# Mutations in a nanobody designed against a Cupriavidus GreA/GreB domain

The target was the transcription elongation factor GreA/GreB C-terminal domain-containing protein from Cupriavidus.

Target sequence: MRNTVFLTAAEAARLRELAVSTRTAPELRRSLHAVLDRAEIRPAQALPAAVVRLHAPFLCIEVRHREHFHWRIVYPEQADFGRGWLSVLSPAGVALLGTPVGCPVRLPVEGDGQALELLVEEVLPG

Starting nanobody, numbered sequentially like the target: QVQLVESGGGLVQAGGSLRLSCAASGRPIILLTVAWFRQAPGKEREFVAAVGPFGDREYADSVKGRFTISRDNAKNTVFLQMNSLKPEDTAVYYCAAAPQGGGIYDPDEYDYWGQGTQVTVSS

Predicted complex (target, then binder):
């Protein structure tokens, strides 16, 4: 769980604002700080293409049921979980940001210790 | 290929509580957006609450603070806990599901529907 998160300077600044905002729940704030601790700042043209990044659509497969999902991670005001637009403040958004293509992710889900077993298959141009 | 069966409706006095269940088969609910809608006589179906695959939840303003959506993934079941019930909550309550759609509030964005369970709140 120690993937580098690649961000532009503007993206990092925005995430830092969210991480200190009193409107962000304390547990999500701590998760954002953990993400920012892994951050590497790059110009937009130097961001790796095969890593989950803000606003770049990506394809996941849920491993057990082989279900495919088309997702993207967005700022909270853009979120629409029915469409697969995941808030960067969500547990899914925080966990998936920075994941390389081909890397598995275990994403805990609320309620009974269950987890989604995901594999990032592809990152698409935005 | 997803089947949804609602239960738990009934008659209750104002101020009372009910818990609705939506049992799903065919696909795990962890892979779906599942929502509750309700329809009173002579009215259109109205959004009540939804839960996404990641546990994100949303509620209609009219039920916030009174209703709680939850799920039990092992039982493949979504619940709606309805507290502080009012006569205006009287309706047929429908469970709906979709893998991914254009939004959560529009009934037309949901692929699968249950047959509904009646909730009646008396004065």
């Amino acid at each position: 769980m120690r993937n580098t998160v690649f961000l532009t300077a503007a993206e990092a600044a925005r995430l830092r604002e969210l991480a200190v905002s009193t409107r962000t729940a304390p547990e999500l704030r701590r998760s954002l700080h953990a993400v920012l601790d892994r951050a590497e700042i790059r110009p937009a043209q130097a961001l790796p293409a095969a890593v989950v990044r803000l606003h770049a659509p990506f394809l996941c497969i849920e491993v057990r049921h082989r279900e495919h999902f088309h997702w993207r991670i967005v700022y909270p005001e853009q979120a629409d979980f029915g469409r697969g637009w995941l808030s960067v403040l969500s547990p899914a958004g925080v966990a998936l940001l920075g994941t390389p293509v081909g890397c598995p992710v275990r994403l805990p889900v609320e309620g009974d210790g269950q987890a989604l077993e995901l594999l990032v298959e592809e990152v698409l141009p935005g | 290929q997803v089947q949804l069966v609602e239960s738990g409706g009934g008659l209750v006095q104002a101020g009372g509580s009910l818990r609705l269940s939506c049992a799903a088969s065919g696909r795990p609910i962890i892979l779906l957006t599942v929502a509750w809608f309700r329809q009173a006589p002579g009215k259109e179906r109205e959004f009540v609450a939804a839960v996404g695959p990641f546990g994100d939840r949303e509620y209609a303003d009219s039920v916030k603070g009174r209703f709680t959506i939850s799920r039990d993934n092992a039982k493949n079941t979504v619940f709606l806990q309805m507290n502080s019930l009012k006569p205006e909550d009287t309706a047929v309550y429908y469970c709906a599901a979709a893998p991914q759609g254009g939004g959560i509030y529009d009934p037309d964005e949901y692929d699968y529907w249950g047959q509904g369970t009646q909730v009646t709140v008396s004065s």

All structures were computer models, and the binding outcomes were predicted from them rather than measured.

## 1. P53L

The P53L variant was predicted to bind the target about as well as the starting design. In CDR2, proline had only grazed target V109, whereas leucine lay against target F69. This new hydrophobic contact brought no evident benefit by itself, and binder Q100 lost its packing against target R83. The starting design remained the current lead.

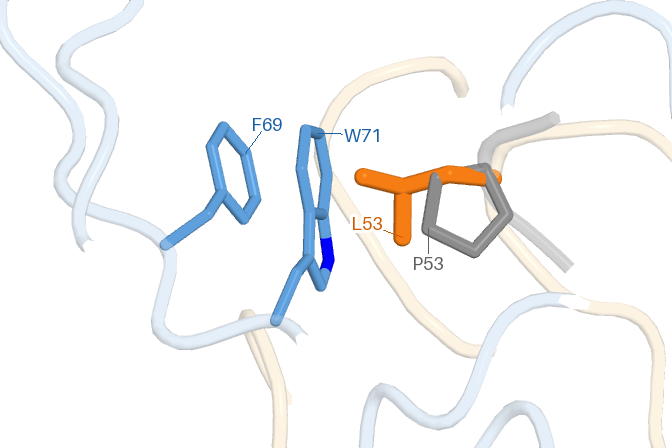
P53L near target F69 and W71, with the old side chain gray, the new one orange and target residues blue. The close-ups each come from a single predicted structure, whose polar contacts are dashed; the text counts only contacts that most of the models share.

## 2. D56M

Against the target, D56M made for a worse predicted binder. D56 in CDR2 had rested against target F81. Methionine might seem a more natural partner for an aromatic ring, but the variant could not be placed reliably on the target, leaving the cause uncertain. Aspartate was kept.

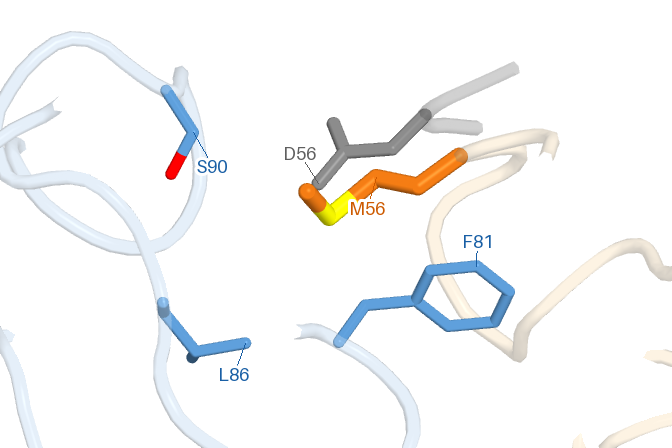
D56M near target F81, L86 and S90.

## 3. I30S and I104L

Here I30S and I104L kept predicted binding steady. In CDR1, I30 had nestled against target V109 and L116, while the small, polar serine barely reached V109. In CDR3, leucine preserved the contact of I104 with target F81 and extended it to G82. A loss at one site may have offset a gain at the other, or both may have mattered little. The pair was not adopted.

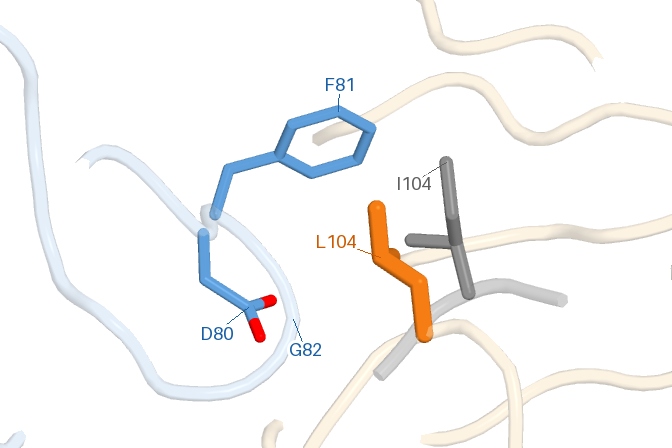
I104L near target D80, F81 and G82.

## 4. R27S and G55S

Carrying R27S and G55S, the binder formed a weaker predicted interaction than the current lead did. R27 in CDR1 had made a salt bridge with target E67, and G55 in CDR2 had brushed target E110. Serine could supply neither the charge of arginine nor the backbone freedom of glycine, but no dependable complex emerged to show which mattered. Both mutations were dropped.

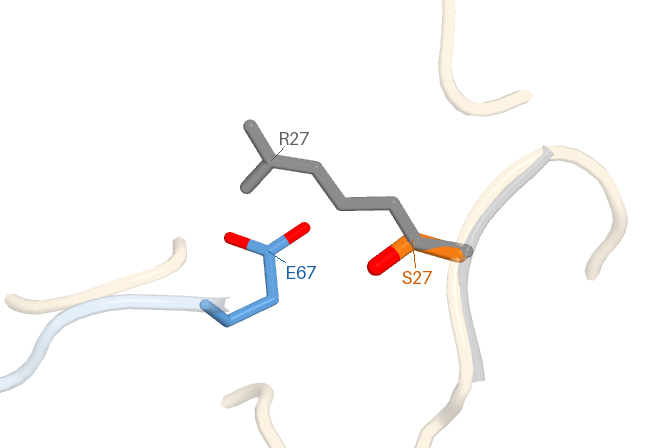
R27S near target E67, with the variant overlaid on the earlier design's pose.

## 5. F54Y and R57K

Predicted affinity for the F54Y/R57K variant stayed about the same. F54 in CDR2 had sat among target W71, L86, A92, L107 and L116, a hydrophobic cluster. Tyrosine kept most of this environment, gaining F81 and losing L116. Lysine did not reproduce the salt bridge from R57 to target E110 and only skimmed F81. The site therefore appeared to accept either aromatic ring, and the salt bridge seemed dispensable in this combination. The current lead was unchanged.

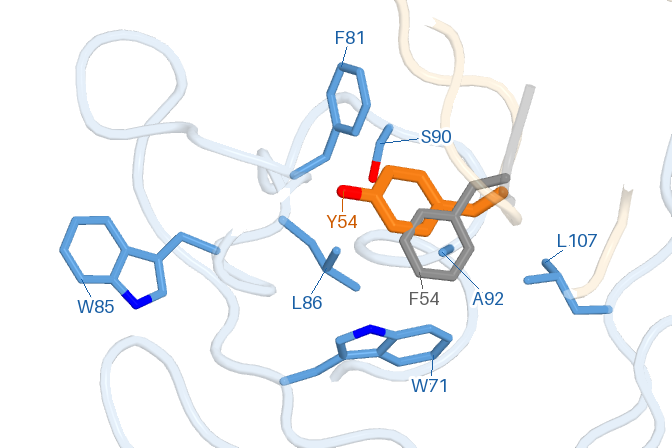
F54Y among target W71, F81, L86, A92 and L107.

## 6. G55K and G101W

With G55K and G101W, modelled binding to the target got worse. G55 had lain at the edge of target E110, while G101 in CDR3 had formed backbone-to-backbone hydrogen bonds with target G82 and R83. Such a close approach may leave little room for tryptophan. The variant had no trustworthy binding geometry, however, so neither mutation could be singled out, and both were discarded.

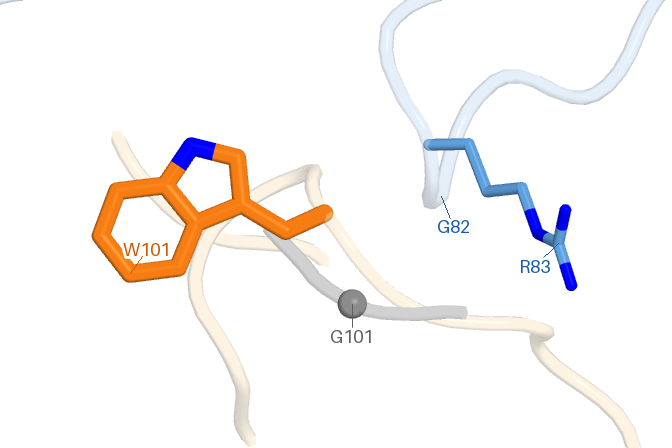
G101W near target G82 and R83, with the variant overlaid on the earlier design's pose.

## 7. D56I

The D56I variant was predicted to bind the target worse. As with methionine, replacing the aspartate beside target F81 left the binder's placement unresolved. Since both a flexible and a branched hydrophobic residue fared poorly, the short, polar aspartate may have helped to shape or solvate CDR2. D56 was retained.

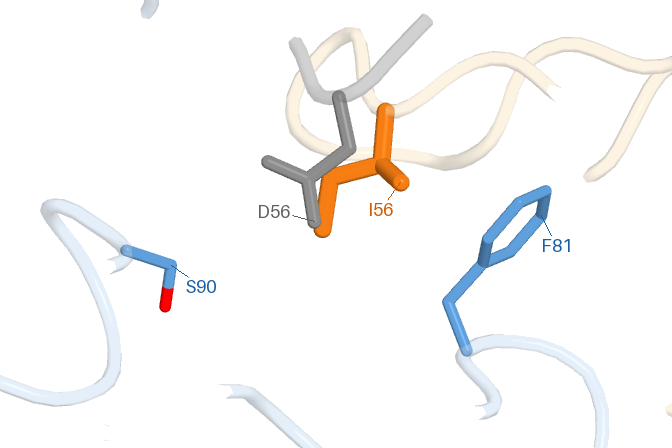
D56I near target F81 and S90.

## 8. I30L and G103R

Against the target, I30L with G103R made for a worse binder in the models. Leucine preserved the contacts of I30 with target V109 and L116. G103 in CDR3 had lightly touched target D80 and R83, but arginine found no stable partner, despite the acidic D80 nearby. Binder Q100 also lost its hydrogen bond to the backbone of target R83, and binder F54 lost contact with target L86. These changes suggested a disturbed CDR3, although G103R was not tested alone. Neither mutation was kept.

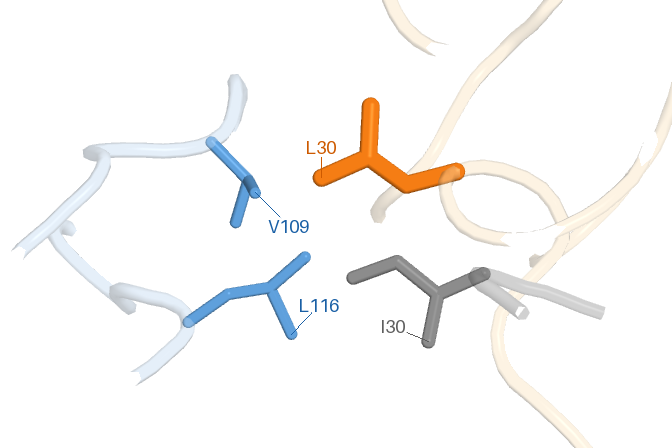
I30L near target V109 and L116.

## 9. A50W and G103K

Here A50W and G103K lowered predicted binding. A50 in CDR2 had been in marginal contact with target F81, and G103 with target D80 and R83. The variant's position on the target was too uncertain to assign new contacts. Tryptophan may have crowded F81, and a long, basic side chain may again have suited position 103 poorly. The pair was set aside.

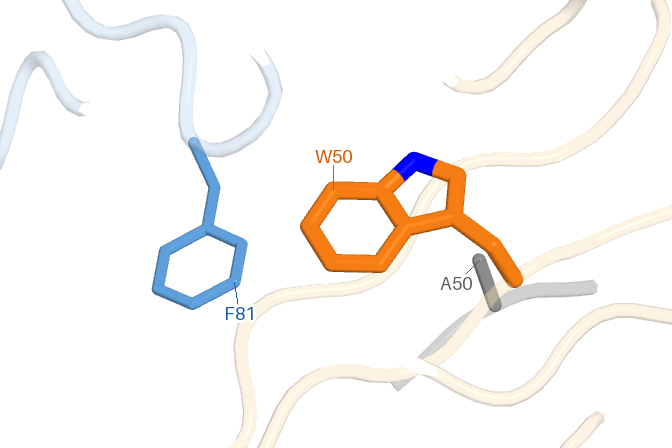
A50W near target F81.

## 10. P53L and P99R

Carrying P53L and P99R, the binder formed a stronger predicted interaction than the current lead did. L53 again lay against target F69. In CDR3, P99 had made no lasting target contact, whereas arginine just reached the acidic target E67. Binder E58 also came to rest against target F81. Because P53L alone had been neutral, the gain probably required P99R, either by itself or together with the leucine. Charge complementarity or a change in loop shape could have contributed. This variant became the current lead.

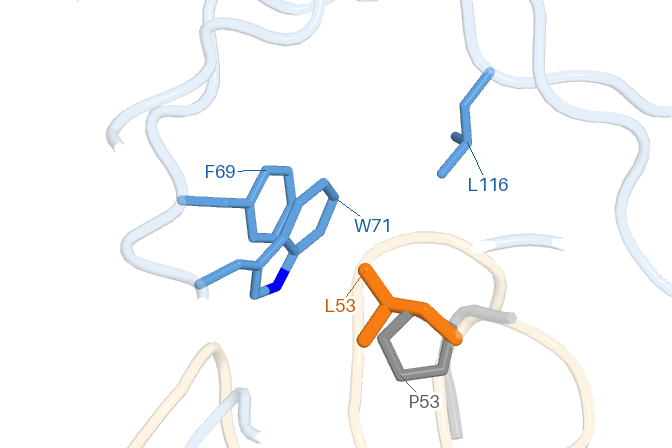
P53L near target F69, W71 and L116.

## 11. G102I and I104L

Predicted affinity for the G102I/I104L variant went up. G102 in CDR3 had hydrogen-bonded to target R83 through its backbone, and I102 formed backbone-to-backbone bonds with both G82 and R83. L104 again covered target G82 as well as F81. The branched isoleucine may have steadied the loop against this short target helix, but neither mutation was tested alone. Both were carried into the new current lead.

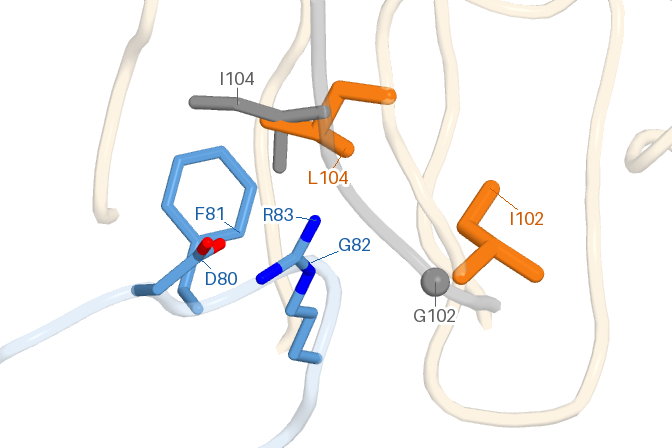
G102I and I104L near target D80, F81, G82 and R83.

## 12. G101V

With G101V, modelled binding to the target got worse. In the current lead, G101 made only glancing contact with target G82 and R83. Valine pressed against G82 and formed backbone hydrogen bonds with both, but binder I102 lost its backbone bond to G82. The new contacts thus seemed to come at a neighbor's expense. Together with the earlier tryptophan variant, this suggested that a side chain at position 101 interfered with the loop's fit. Glycine was kept.

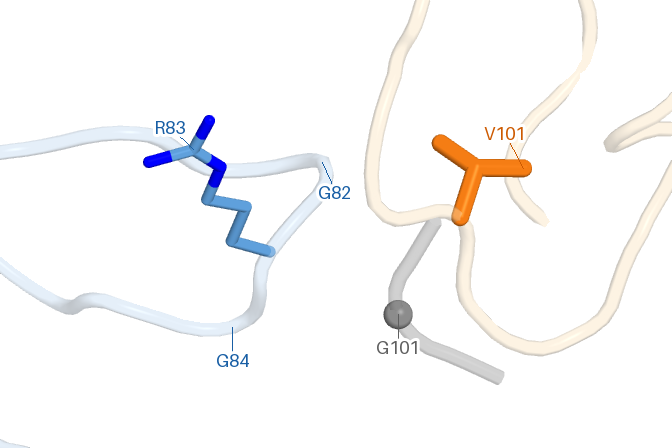
G101V near target G82, R83 and G84.

## 13. G52N and Y105P

The G52N/Y105P variant was predicted to bind the target far worse. In CDR2, asparagine made fuller contact with target F81 than G52 had, and binder T33 also met that ring. Neither tyrosine nor proline at CDR3 position 105 engaged the target consistently, yet binder I102 lost its backbone bond to target G82. Proline may have distorted CDR3, or asparagine may have crowded F81, but the contacts did not account for so large a decline. Both were discarded.

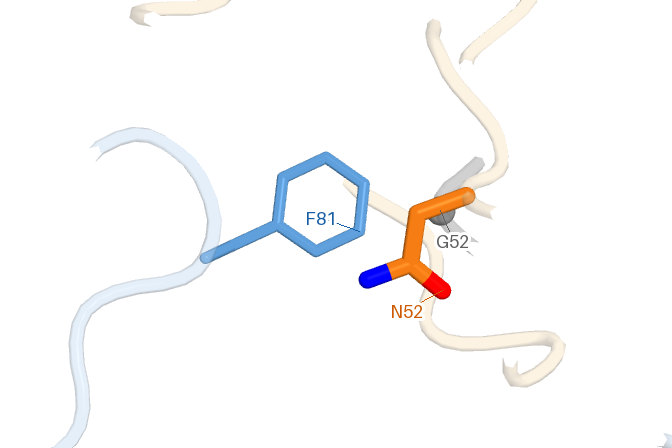
G52N near target F81.

## 14. L53I and L104F

Against the target, L53I with L104F made for a far worse predicted binder. I53 still met target F69, and F104 still met target F81 and G82. Binder G103 gained a backbone bond to target G82, while binder A50 lost its packing against F81. These modest changes did not explain the drop, although altered branching or a bulkier ring may have fitted the same partners less well. Both leucines were retained.

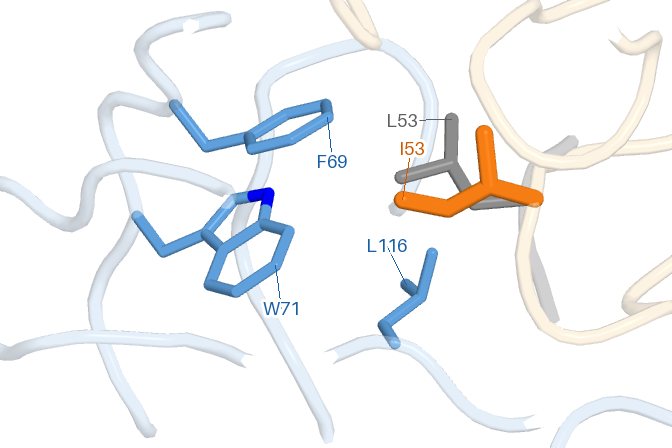
L53I near target F69, W71 and L116.

## 15. R57T and Q100E

Here R57T and Q100E lowered predicted binding. Threonine gave up the salt bridge from R57 to target E110 and only grazed F81. In CDR3, Q100 had skimmed target H68, H70 and G82, whereas glutamate lay against F69 and hydrogen-bonded to the H70 backbone. The salt bridge had been lost without evident cost in variant 5, so its loss alone was an incomplete explanation. This pair also made the binder more negative, which may have been unfavorable near an acidic surface. It was not adopted.

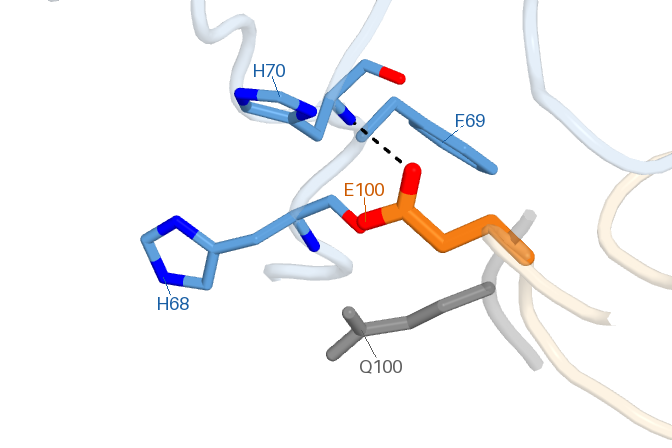
Q100E near target H68, F69 and H70.

## 16. D56Y and E58W

Carrying D56Y and E58W, the binder formed a far weaker predicted interaction than the current lead did. Both acidic CDR2 residues had rested against target F81. Aromatic replacements could in principle stack with that ring, but no credible complex was obtained. The result was consistent with the earlier losses at position 56 and left the effect of E58W unresolved. Neither mutation was kept.

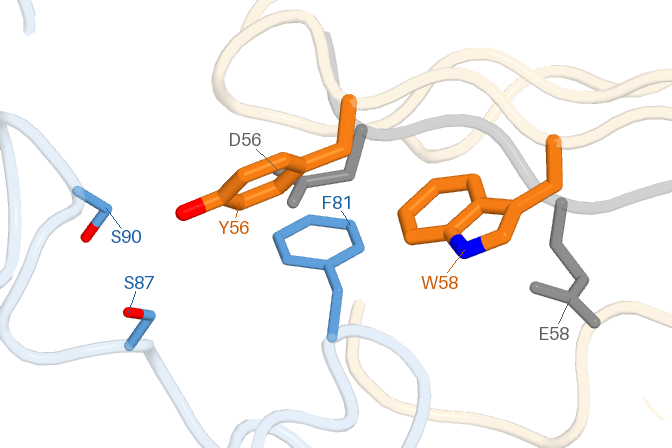
D56Y and E58W near target F81, S87 and S90.

## 17. L32D

Predicted affinity for the L32D variant went up. Neither leucine nor aspartate at this CDR1 position held a persistent target contact, so the effect was presumably indirect. Binder L31 gained contacts with target E67 and L116, and framework R71 settled against target E110, while binder R27 lost its salt bridge with target E67. Aspartate may have shifted CDR1 so that the binder seated better. The mutation was carried forward.

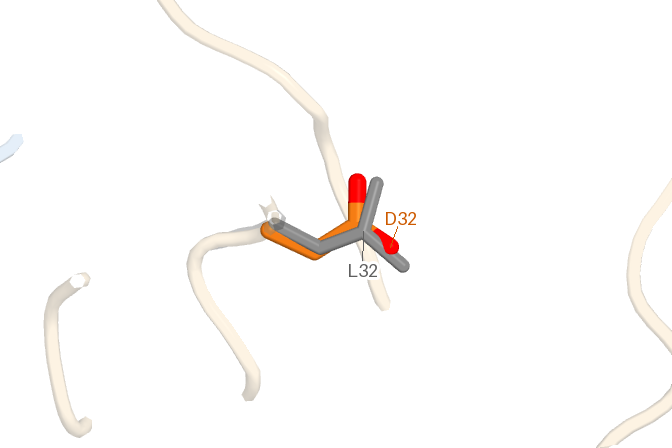
L32D, with no target residue close enough to be drawn.

## The final design and what the target favored

The best design combined L32D, P53L, P99R, G102I and I104L. It was predicted to bind far better than the starting design, with moderate confidence in the modelled interface.

Final sequence: QVQLVESGGGLVQAGGSLRLSCAASGRPIILDTVAWFRQAPGKEREFVAAVGLFGDREYADSVKGRFTISRDNAKNTVFLQMNSLKPEDTAVYYCAAARQGIGLYDPDEYDYWGQGTQVTVSS

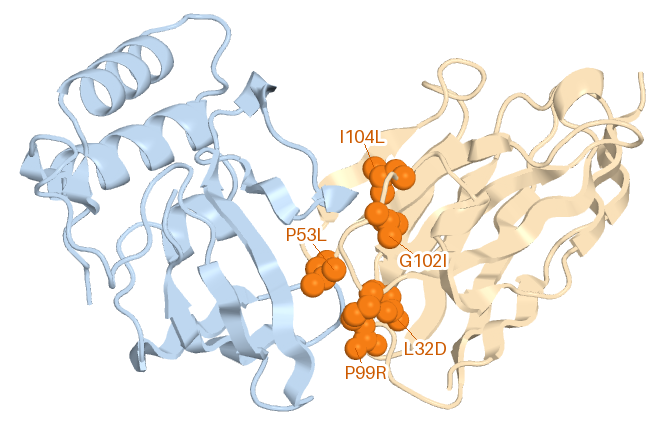
The final complex, with the target pale blue, the binder pale orange and the side chains changed from the start shown as orange spheres.

The predictions favored hydrophobic coverage of the target's strands. Binder F54 occupied the cluster of target W71, L86, A92, L107, V109 and L116, where tyrosine also appeared acceptable. Binder L31 and L53 covered target F69, and binder I30 met target V109 and L116, although that position seemed more tolerant. At the target's F81–G82 helix, the preferred binder residues were the aliphatic I102 and L104, with a backbone bond from I102 to G82, and the acidic D56 and E58 beside F81.

Arginines complemented the target's acidic residues, with binder R99 forming a salt bridge to E67 and binder R57 to E110. Framework R71, N73 and A74 added contacts around target E110 and Q114, and aspartate was favored over leucine at binder position 32 without directly engaging the target.

The predictions argued against hydrophobic replacements for binder D56, a side chain at G101 and extra bulk around target F81. Variants replacing binder G52, G55 or G103 also fared poorly, though always alongside another mutation. Overall, the models favored preserving the fit of the loops over simply adding contacts.